# Editing a minibinder against a universal stress protein

The target is a universal stress protein from Haladaptataceae.

Target sequence: MGDAMFTRIVIPVASVLDARRTCTAVLPHLDRENSTAHIVHVIEKTRGAPDKASVEQREQYADRIFDTTIETFVNRDFSAFETHLCYGSDVAETILETCETVDATAVVFVTRNTSRWKRFLTGDTALQLITESQVPTIVLPNPEKDSAIDVE

Starting binder: DDLEKIKKFISSYMPNVEVKAKAEVETKDYRIYLVRVVKDGVIEYALVFINKKTGVINALFLGADDFEEALEAANKILEKLYGKGYKLKVIQ

This is the structural model for those sequences.
Amino acid sequence: MGDAMFTRIVIPVASVLDARRTCTAVLPHLDRENSTAHIVHVIEKTRGAPDKASVEQREQYADRIFDTTIETFVNRDFSAFETHLCYGSDVAETILETCETVDATAVVFVTRNTSRWKRFLTGDTALQLITESQVPTIVLPNPEKDSAIDVE
Amino acid sequence: DDLEKIKKFISSYMPNVEVKAKAEVETKDYRIYLVRVVKDGVIEYALVFINKKTGVINALFLGADDFEEALEAANKILEKLYGKGYKLKVIQ
Repeated sequence: MGDAMFTRIVIPVASVLDARRTCTAVLPHLDRENSTAHIVHVIEKTRGAPDKASVEQREQYADRIFDTTIETFVNRDFSAFETHLCYGSDVAETILETCETVDATAVVFVTRNTSRWKRFLTGDTALQLITESQVPTIVLPNPEKDSAIDVE
Repeated sequence: DDLEKIKKFISSYMPNVEVKAKAEVETKDYRIYLVRVVKDGVIEYALVFINKKTGVINALFLGADDFEEALEAANKILEKLYGKGYKLKVIQ
């Protein structure tokens, strides 16, 4: 077994929809015997005293994100995954710290599936990862993208 | 060369692709390419960053299949990253 790019991947997810799209896009690239997927959601810390109700709501939402991830992978017979709920004041830095912790070989995610106009508006976290990661970072094509040949 | 490295990188997770560099720009730390990727007749454009110090390649697929649309999107991303002085230069 070598350290192919998809041996230990970090998949940052921000929402339930994001989790479904990203896991669906990544699954064809995973090797059931040689890949481990690390699903990461970051709860951003604020500088003031945190509102306990708000934190709990975000943690409950993270549970739904992870449930979606688990469902997507298990339905395709992929079980070599771990979920990570992380807390940090800088989302991209927290993701990169997780990459160091798990000895990641790549970071992989998908652009948001919005209208054609809005998919050019990559978020600050994605750009920060693209420019700051010390491992390959891939923003995959969205599997639900508009057809290039749909217009007659 | 850079195109061979980019093709090998993309092929490692997306087999049977054609890759052609369409525009480029260089910053202090990166060589950056707008590439056309074709798989099974489907055209996708990606903005590819090659870190000059580490050799690490990062790819950002733009969700665009039209060159002029992809170029505009890539230049907006580069402006956000590096300011207004960095625009892609079309290759040949």

All structures and binding changes here come from a computational model, not from measurement.

## 1. Positions 59 and 77

Q: Binder Ala59, in strand 4, pairs its backbone with target Thr137 and Val139; Ile77, in helix 2, grazes target Phe120, Thr122 and Leu127. Would you expect alanine 59 to valine with isoleucine 77 to phenylalanine to help engagement?

A: No, predicted engagement seems unaffected, and the starting design remains the current lead. Val59 keeps the pairing, and Phe77 rests against target Phe120 and Leu127. Both sites apparently tolerate larger hydrophobic groups.

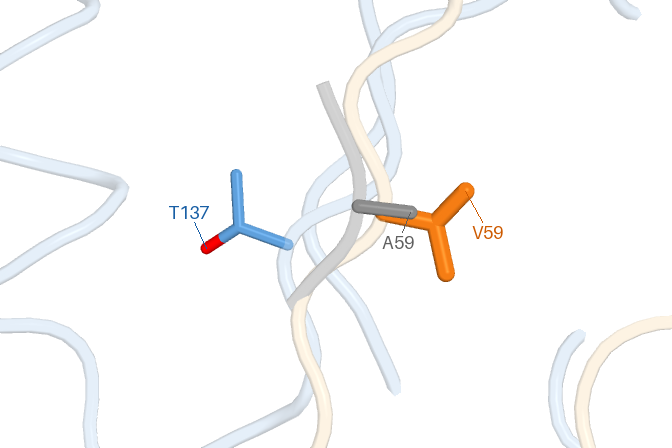
Alanine 59 to valine beside target Thr137, with the old side chain gray, the new one orange and target residues blue. Each close-up shows one of several predicted models, with close polar atoms joined by dashes; only those that persist from model to model count as bonds in the text.

## 2. Positions 58 and 82

Q: Binder Asn58, in strand 4, lies against target Ile130 and Thr137, hydrogen-bonding to their backbones; Tyr82, in helix 2, skims target Thr131. How does asparagine 58 to tyrosine with tyrosine 82 to glutamine compare with the current lead?

A: Its predicted affinity falls far short. The model cannot place this mutant reliably. A ring may not fit at position 58, though the edits cannot be separated.

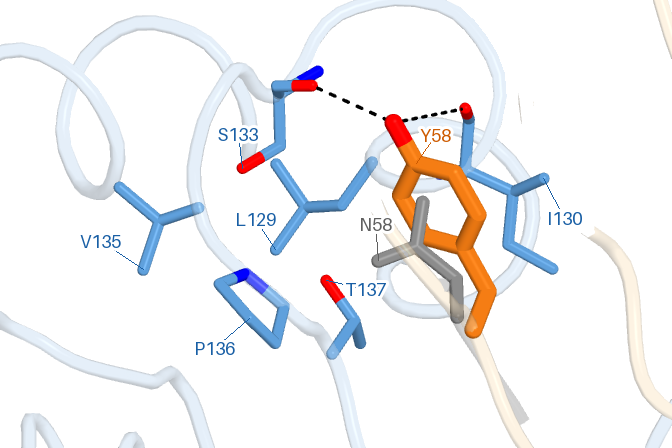
Asparagine 58 to tyrosine, with target Ile130, Pro136 and Thr137.

## 3. Positions 44 and 49

Q: In binder strand 3, Glu44 touches target Pro141 and forms a salt bridge with target Lys145, while Phe49 contacts target Ile130. Does glutamate 44 to glutamine with phenylalanine 49 to tryptophan give a stronger partner?

A: No, a predicted equivalent, so neither edit is kept. Gln44 loses the salt bridge and only brushes target Pro141; Trp49 still meets target Ile130. The charge pair seems dispensable.

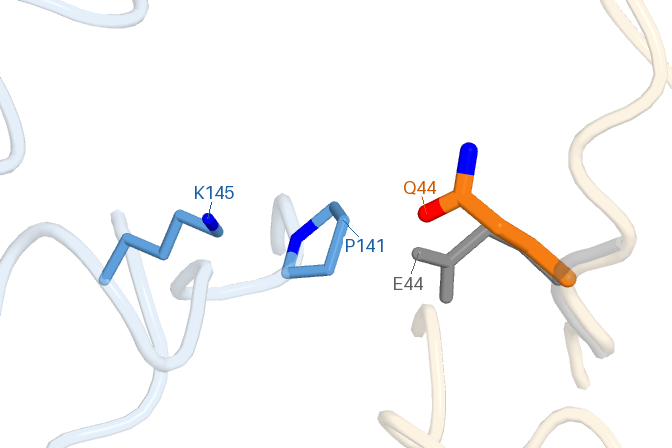
Glutamate 44 to glutamine, with target Pro141 and Lys145.

## 4. Positions 58 and 77

Q: Binder Asn58 bonds to the backbone of target Ile130 and Thr137, and Ile77 sits lightly near target Phe120 and Leu127. Would asparagine 58 to threonine with isoleucine 77 to arginine disrupt binding?

A: Yes, predicted binding is severely disrupted, and the current lead stands. No dependable binding arrangement emerges. Threonine's branch may crowd the strand, or arginine's charge may suit the hydrophobic patch poorly.

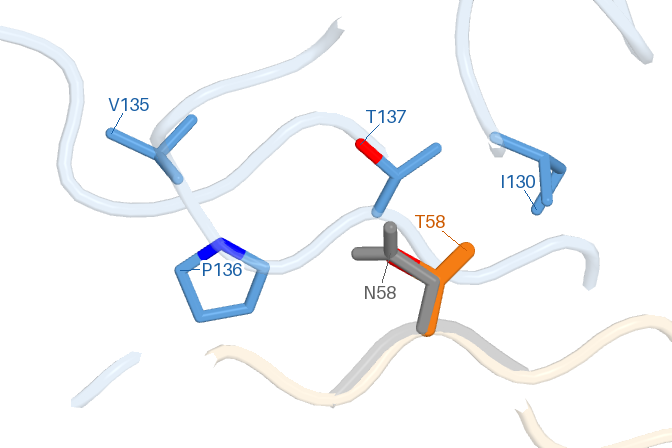
Asparagine 58 to threonine, overlaid on the earlier design's pose, with target Ile130 and Thr137.

## 5. Positions 9 and 13

Q: In binder helix 1, Phe9 contacts target Met5, Pro136 and Ile138. Binder Tyr13 contacts target Met5, Phe6 and Ile138, with a backbone hydrogen bond to target His29. How does phenylalanine 9 to tyrosine with tyrosine 13 to glutamate affect recognition?

A: Predicted recognition suffers greatly, and both edits are dropped. Tyr9 keeps its neighbors, but Glu13 makes no lasting contact. Replacing a ring with a charge on this hydrophobic surface is the likelier cause.

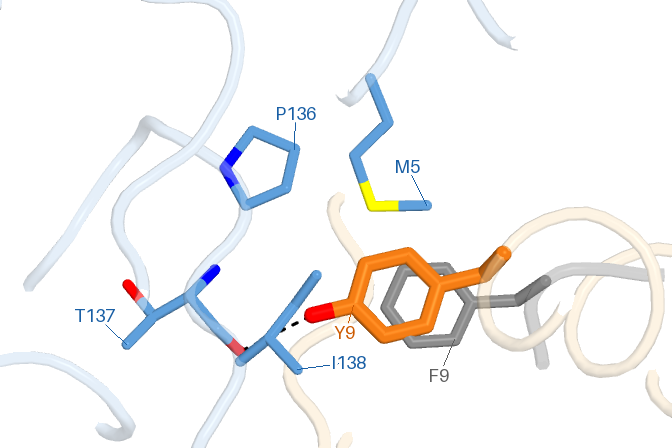
Phenylalanine 9 to tyrosine, with target Met5, Pro136 and Ile138.

## 6. Positions 44 and 59

Q: Binder Glu44 reaches target Pro141 and Lys145, and Ala59 pairs with the target's strand. Would glutamate 44 to glycine with alanine 59 to glycine raise or lower binding?

A: Lower it sharply, the model predicts, so the current lead stays. Gly44 loses contact, and binder Phe9 leaves target Pro136, although Gly59 retains the pairing. Glycine's flexibility may destabilize the binder's strands.

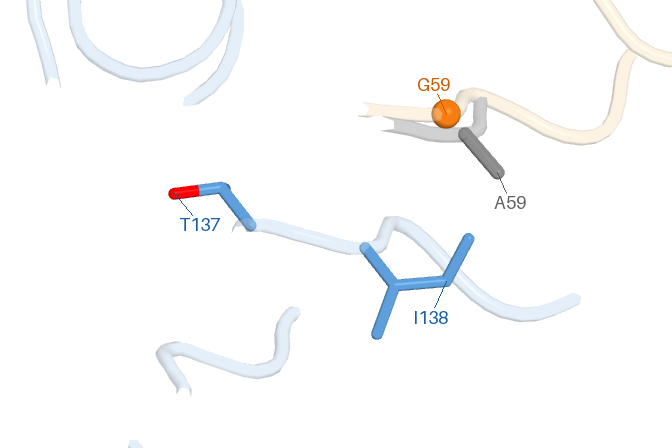
Alanine 59 to glycine, with target Thr137 and Ile138.

## 7. Positions 12 and 77

Q: Binder Ser12, in helix 1, grazes target Met5, as Ile77 does target Phe120, Thr122 and Leu127. Would you expect serine 12 to valine with isoleucine 77 to glutamine to help?

A: No, it should hinder engagement badly, and it is set aside. Val12 meets target Met5 as binder Tyr13 loses it, and Gln77 lies against target Leu127. A polar group may be unwelcome at 77, or valine may disturb helix 1.

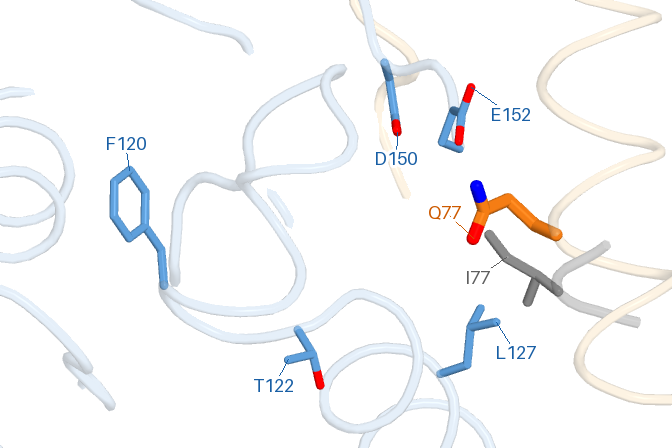
Isoleucine 77 to glutamine, with target Phe120, Thr122 and Leu127.

## 8. Positions 13 and 82

Q: Binder Tyr13 covers target Met5, Phe6 and Ile138 and bonds to target His29; Tyr82 skims target Thr131. How does tyrosine 13 to histidine with tyrosine 82 to arginine compare in affinity?

A: It is predicted to fall short of the current lead. His13 touches target Met5, Phe6 and His29 but loses Ile138 and the hydrogen bond. Arg82 makes no stable contact, and binder Lys80 loses target Leu127 and its salt bridge with target Asp124. The smaller, more polar ring may cover its patch less well.

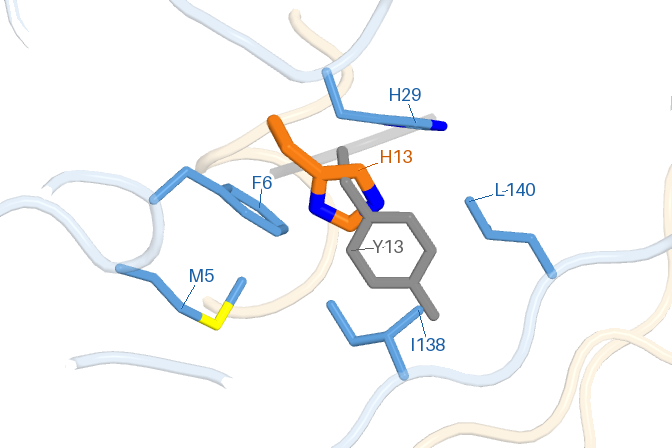
Tyrosine 13 to histidine, with target Met5, Phe6, His29 and Ile138.

## 9. Positions 12 and 30

Q: Binder Ser12 hardly reaches target Met5, while Tyr30, in strand 2, touches target Thr131 and hydrogen-bonds to its backbone. Does serine 12 to phenylalanine with tyrosine 30 to phenylalanine give a stronger partner?

A: Yes, a stronger one is predicted, and it becomes the current lead. Phe12 spreads across target Gly2, Asp3, Met5 and Phe6. Phe30 stays against target Thr131 without the hydrogen bond. Added nonpolar coverage may explain the gain, but neither edit is isolated.

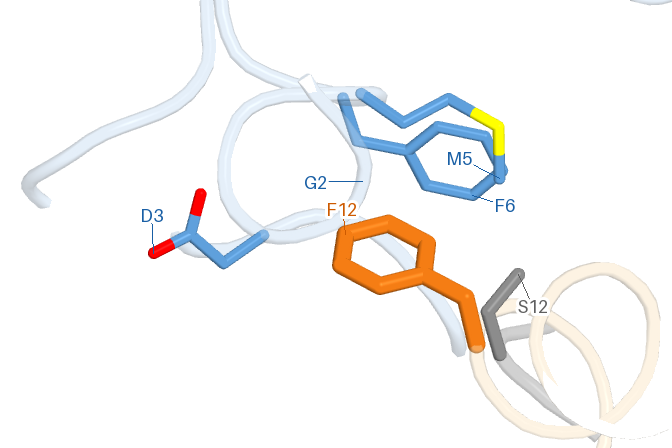
Serine 12 to phenylalanine, with target Gly2, Asp3, Met5 and Phe6.

## 10. Positions 59 and 69

Q: Binder Ala59 pairs with target Thr137 and Val139; Glu69, in helix 2, now just brushes target Lys118. Would alanine 59 to arginine with glutamate 69 to aspartate disrupt binding?

A: Yes, heavily in the model, so neither edit is kept. Arg59 preserves the pairing and Asp69 loses contact. The binder shifts, separating its Phe9 from target Pro136 and breaking its Tyr13 bond to target His29. A long, charged side chain probably fits poorly at 59.

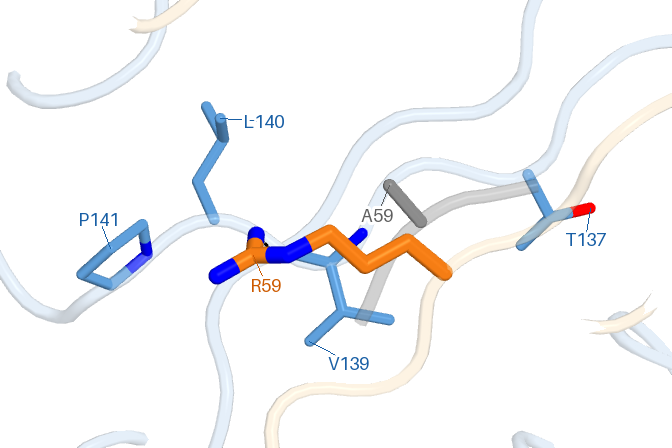
Alanine 59 to arginine, with target Thr137, Val139, Leu140 and Pro141.

## 11. Positions 13 and 58

Q: Binder Tyr13 now contacts target Phe6, His29, Ile138 and Leu140; Asn58 still bonds to the backbone of target Ile130 and Thr137. How does tyrosine 13 to tryptophan with asparagine 58 to serine affect recognition?

A: Predicted recognition improves, and this mutant becomes the current lead. Trp13 keeps the same neighbors and the backbone bond to target His29. Ser58 touches target Ile130 and Thr137 but bonds only to the latter. A broader ring and a compact polar group may fit more snugly, though their shares are unknown.

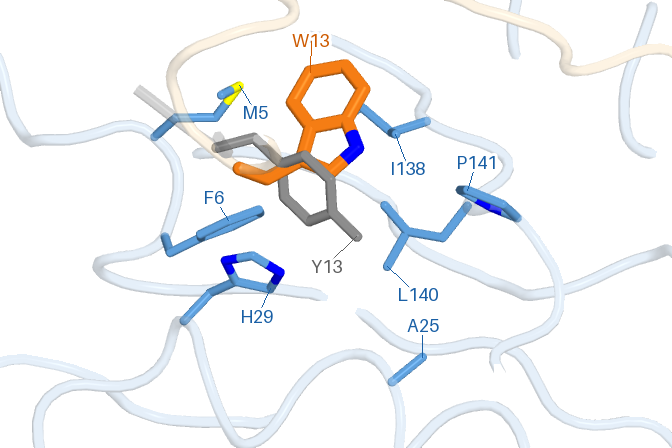
Tyrosine 13 to tryptophan, with target Phe6, His29, Ile138 and Leu140.

## 12. Positions 60 and 62

Q: Binder Leu60, in strand 4, contacts target Ile130 and Val139, while Leu62, in a loop, has no regular partner. Would leucine 60 to phenylalanine with leucine 62 to threonine raise or lower binding?

A: Neither; predicted binding is about unchanged, and the current lead stays. Phe60 additionally reaches target Leu127, and Thr62 remains unengaged. Leucine seemingly fills this hydrophobic site well enough.

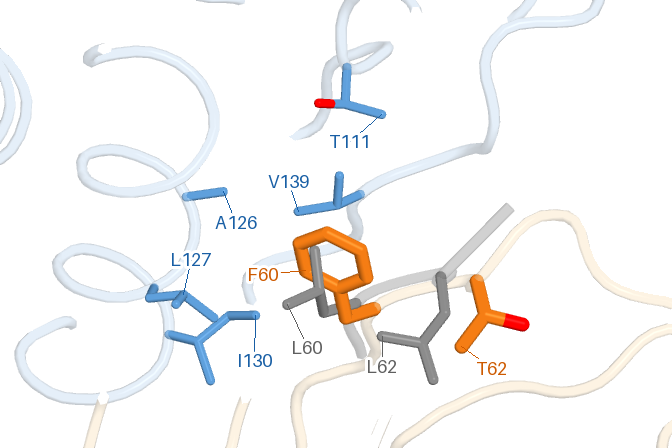
Leucine 60 to phenylalanine and leucine 62 to threonine, with target Leu127, Ile130 and Val139.

## 13. Positions 56 and 64

Q: Binder Val56, in strand 4, rests on target Val135 and Pro136; Ala64, in a loop, makes no persistent contact. Would you expect valine 56 to arginine with alanine 64 to leucine to help?

A: No, modelled engagement is much the same, and the edits are dropped. Arg56 runs along target Ser133 through Pro136 and hydrogen-bonds to the backbone of target Ile130 and Ser133. Leu64 stays unengaged. The cost of immobilizing arginine may offset its new bonds.

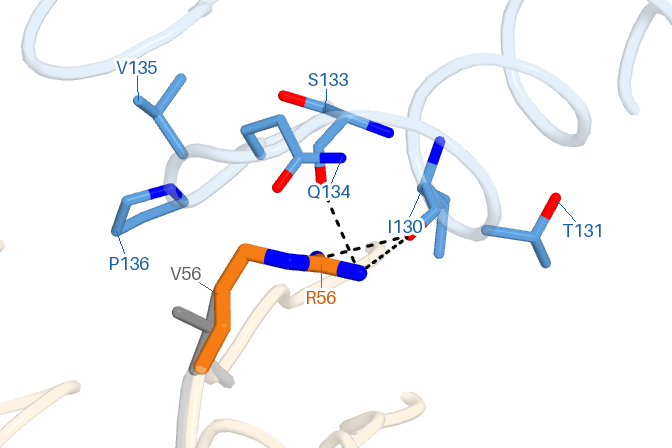
Valine 56 to arginine, with target Ile130, Ser133, Gln134, Val135 and Pro136.

## 14. Positions 81 and 82

Q: In binder helix 2, Leu81 contacts target Leu127 and Thr131, and Tyr82 grazes the latter. How does leucine 81 to tyrosine with tyrosine 82 to asparagine compare with the current lead?

A: Predicted affinity matches closely, so nothing is carried forward. Tyr81 keeps leucine's partners, while Asn82 loses touch. Target Leu127 gains binder Phe49 but loses binder Ile77 and Lys80, which suggests an even trade.

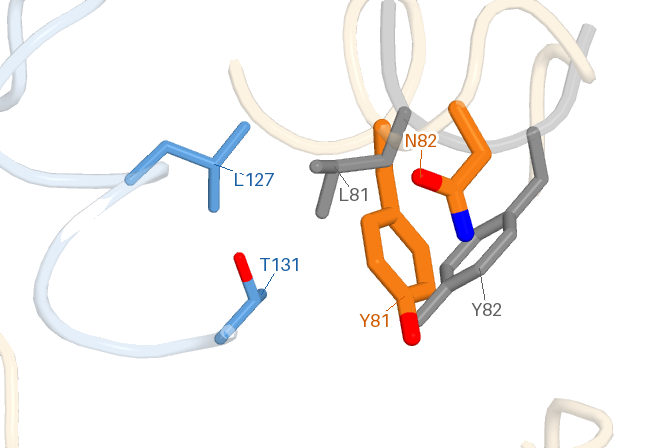
Leucine 81 to tyrosine and tyrosine 82 to asparagine, with target Leu127 and Thr131.

## 15. Positions 12 and 59

Q: Binder Phe12 now lies against target Met5 and Phe6, and Ala59 pairs with target Thr137 and Val139. Does phenylalanine 12 to serine with alanine 59 to isoleucine give a stronger partner?

A: Yes, by prediction, and it becomes the current lead. The binder shifts, and Ser12 only grazes target Met5. Ile59 keeps the pairing and adds contact with target Ile138. Isoleucine favors strands and may pack where valine, in an unchanged mutant, did not reach. It is not tested alone, but the ring at 12 evidently is not essential.

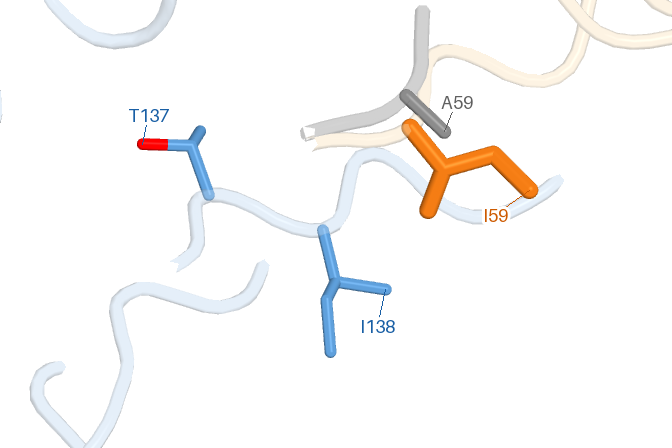
Alanine 59 to isoleucine, with target Thr137 and Ile138.

## 16. Positions 57 and 77

Q: Binder Ile57, in strand 4, skims target Pro136 and Thr137; Ile77 now rests against target Phe120 and Leu127. Would isoleucine 57 to valine with isoleucine 77 to leucine disrupt binding?

A: No, predicted binding looks undisturbed, and the current lead stays. Val57 keeps the same light contacts. Leu77 only brushes target Thr122 and Leu127, while binder Leu81 regains target Thr131. These conservative edits seem merely to redistribute packing.

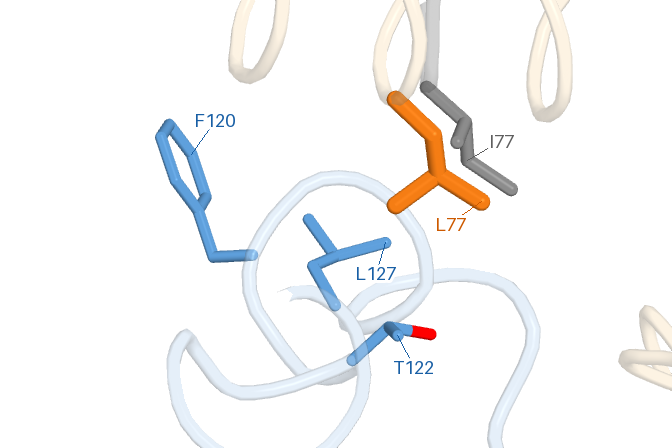
Isoleucine 77 to leucine, with target Phe120, Thr122 and Leu127.

## What the target wants

The best design is mutant 15, with a confidently modelled interface and predicted binding far better than the start. It carries tyrosine 13 to tryptophan, tyrosine 30 to phenylalanine, asparagine 58 to serine and alanine 59 to isoleucine.

Final binder: DDLEKIKKFISSWMPNVEVKAKAEVETKDFRIYLVRVVKDGVIEYALVFINKKTGVISILFLGADDFEEALEAANKILEKLYGKGYKLKVIQ

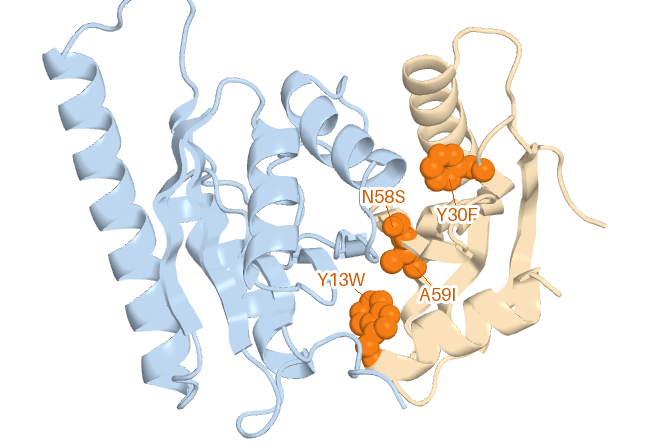
The final complex, with the target pale blue, the binder pale orange and side chains differing from the start as orange spheres.

The predictions favor a binder strand paired with target Thr137 and Val139 through binder positions 59 and 61. Along it, they favor small, polar serine at 58, isoleucine at 59 against target Ile138, and hydrophobic groups at 60 and 61 against target Val139, Leu140 and Pro141.

On one flank, they favor aromatic rings at binder 9 and 13, with tryptophan at 13 covering target Met5, Phe6, His29, Ile138 and Leu140. On the other, nonpolar side chains at binder 30, 49, 77 and 81 meet target Phe120, Leu127, Ile130 and Thr131, beside the salt bridge from binder Lys80 to target Asp124.

The predictions argue against glutamate or histidine at binder 13, tyrosine or threonine at 58, glycine or arginine at 59, and arginine or glutamine at 77, though each was tried only alongside another edit. Extra contacts at 56 or 60 bring no clear predicted gain.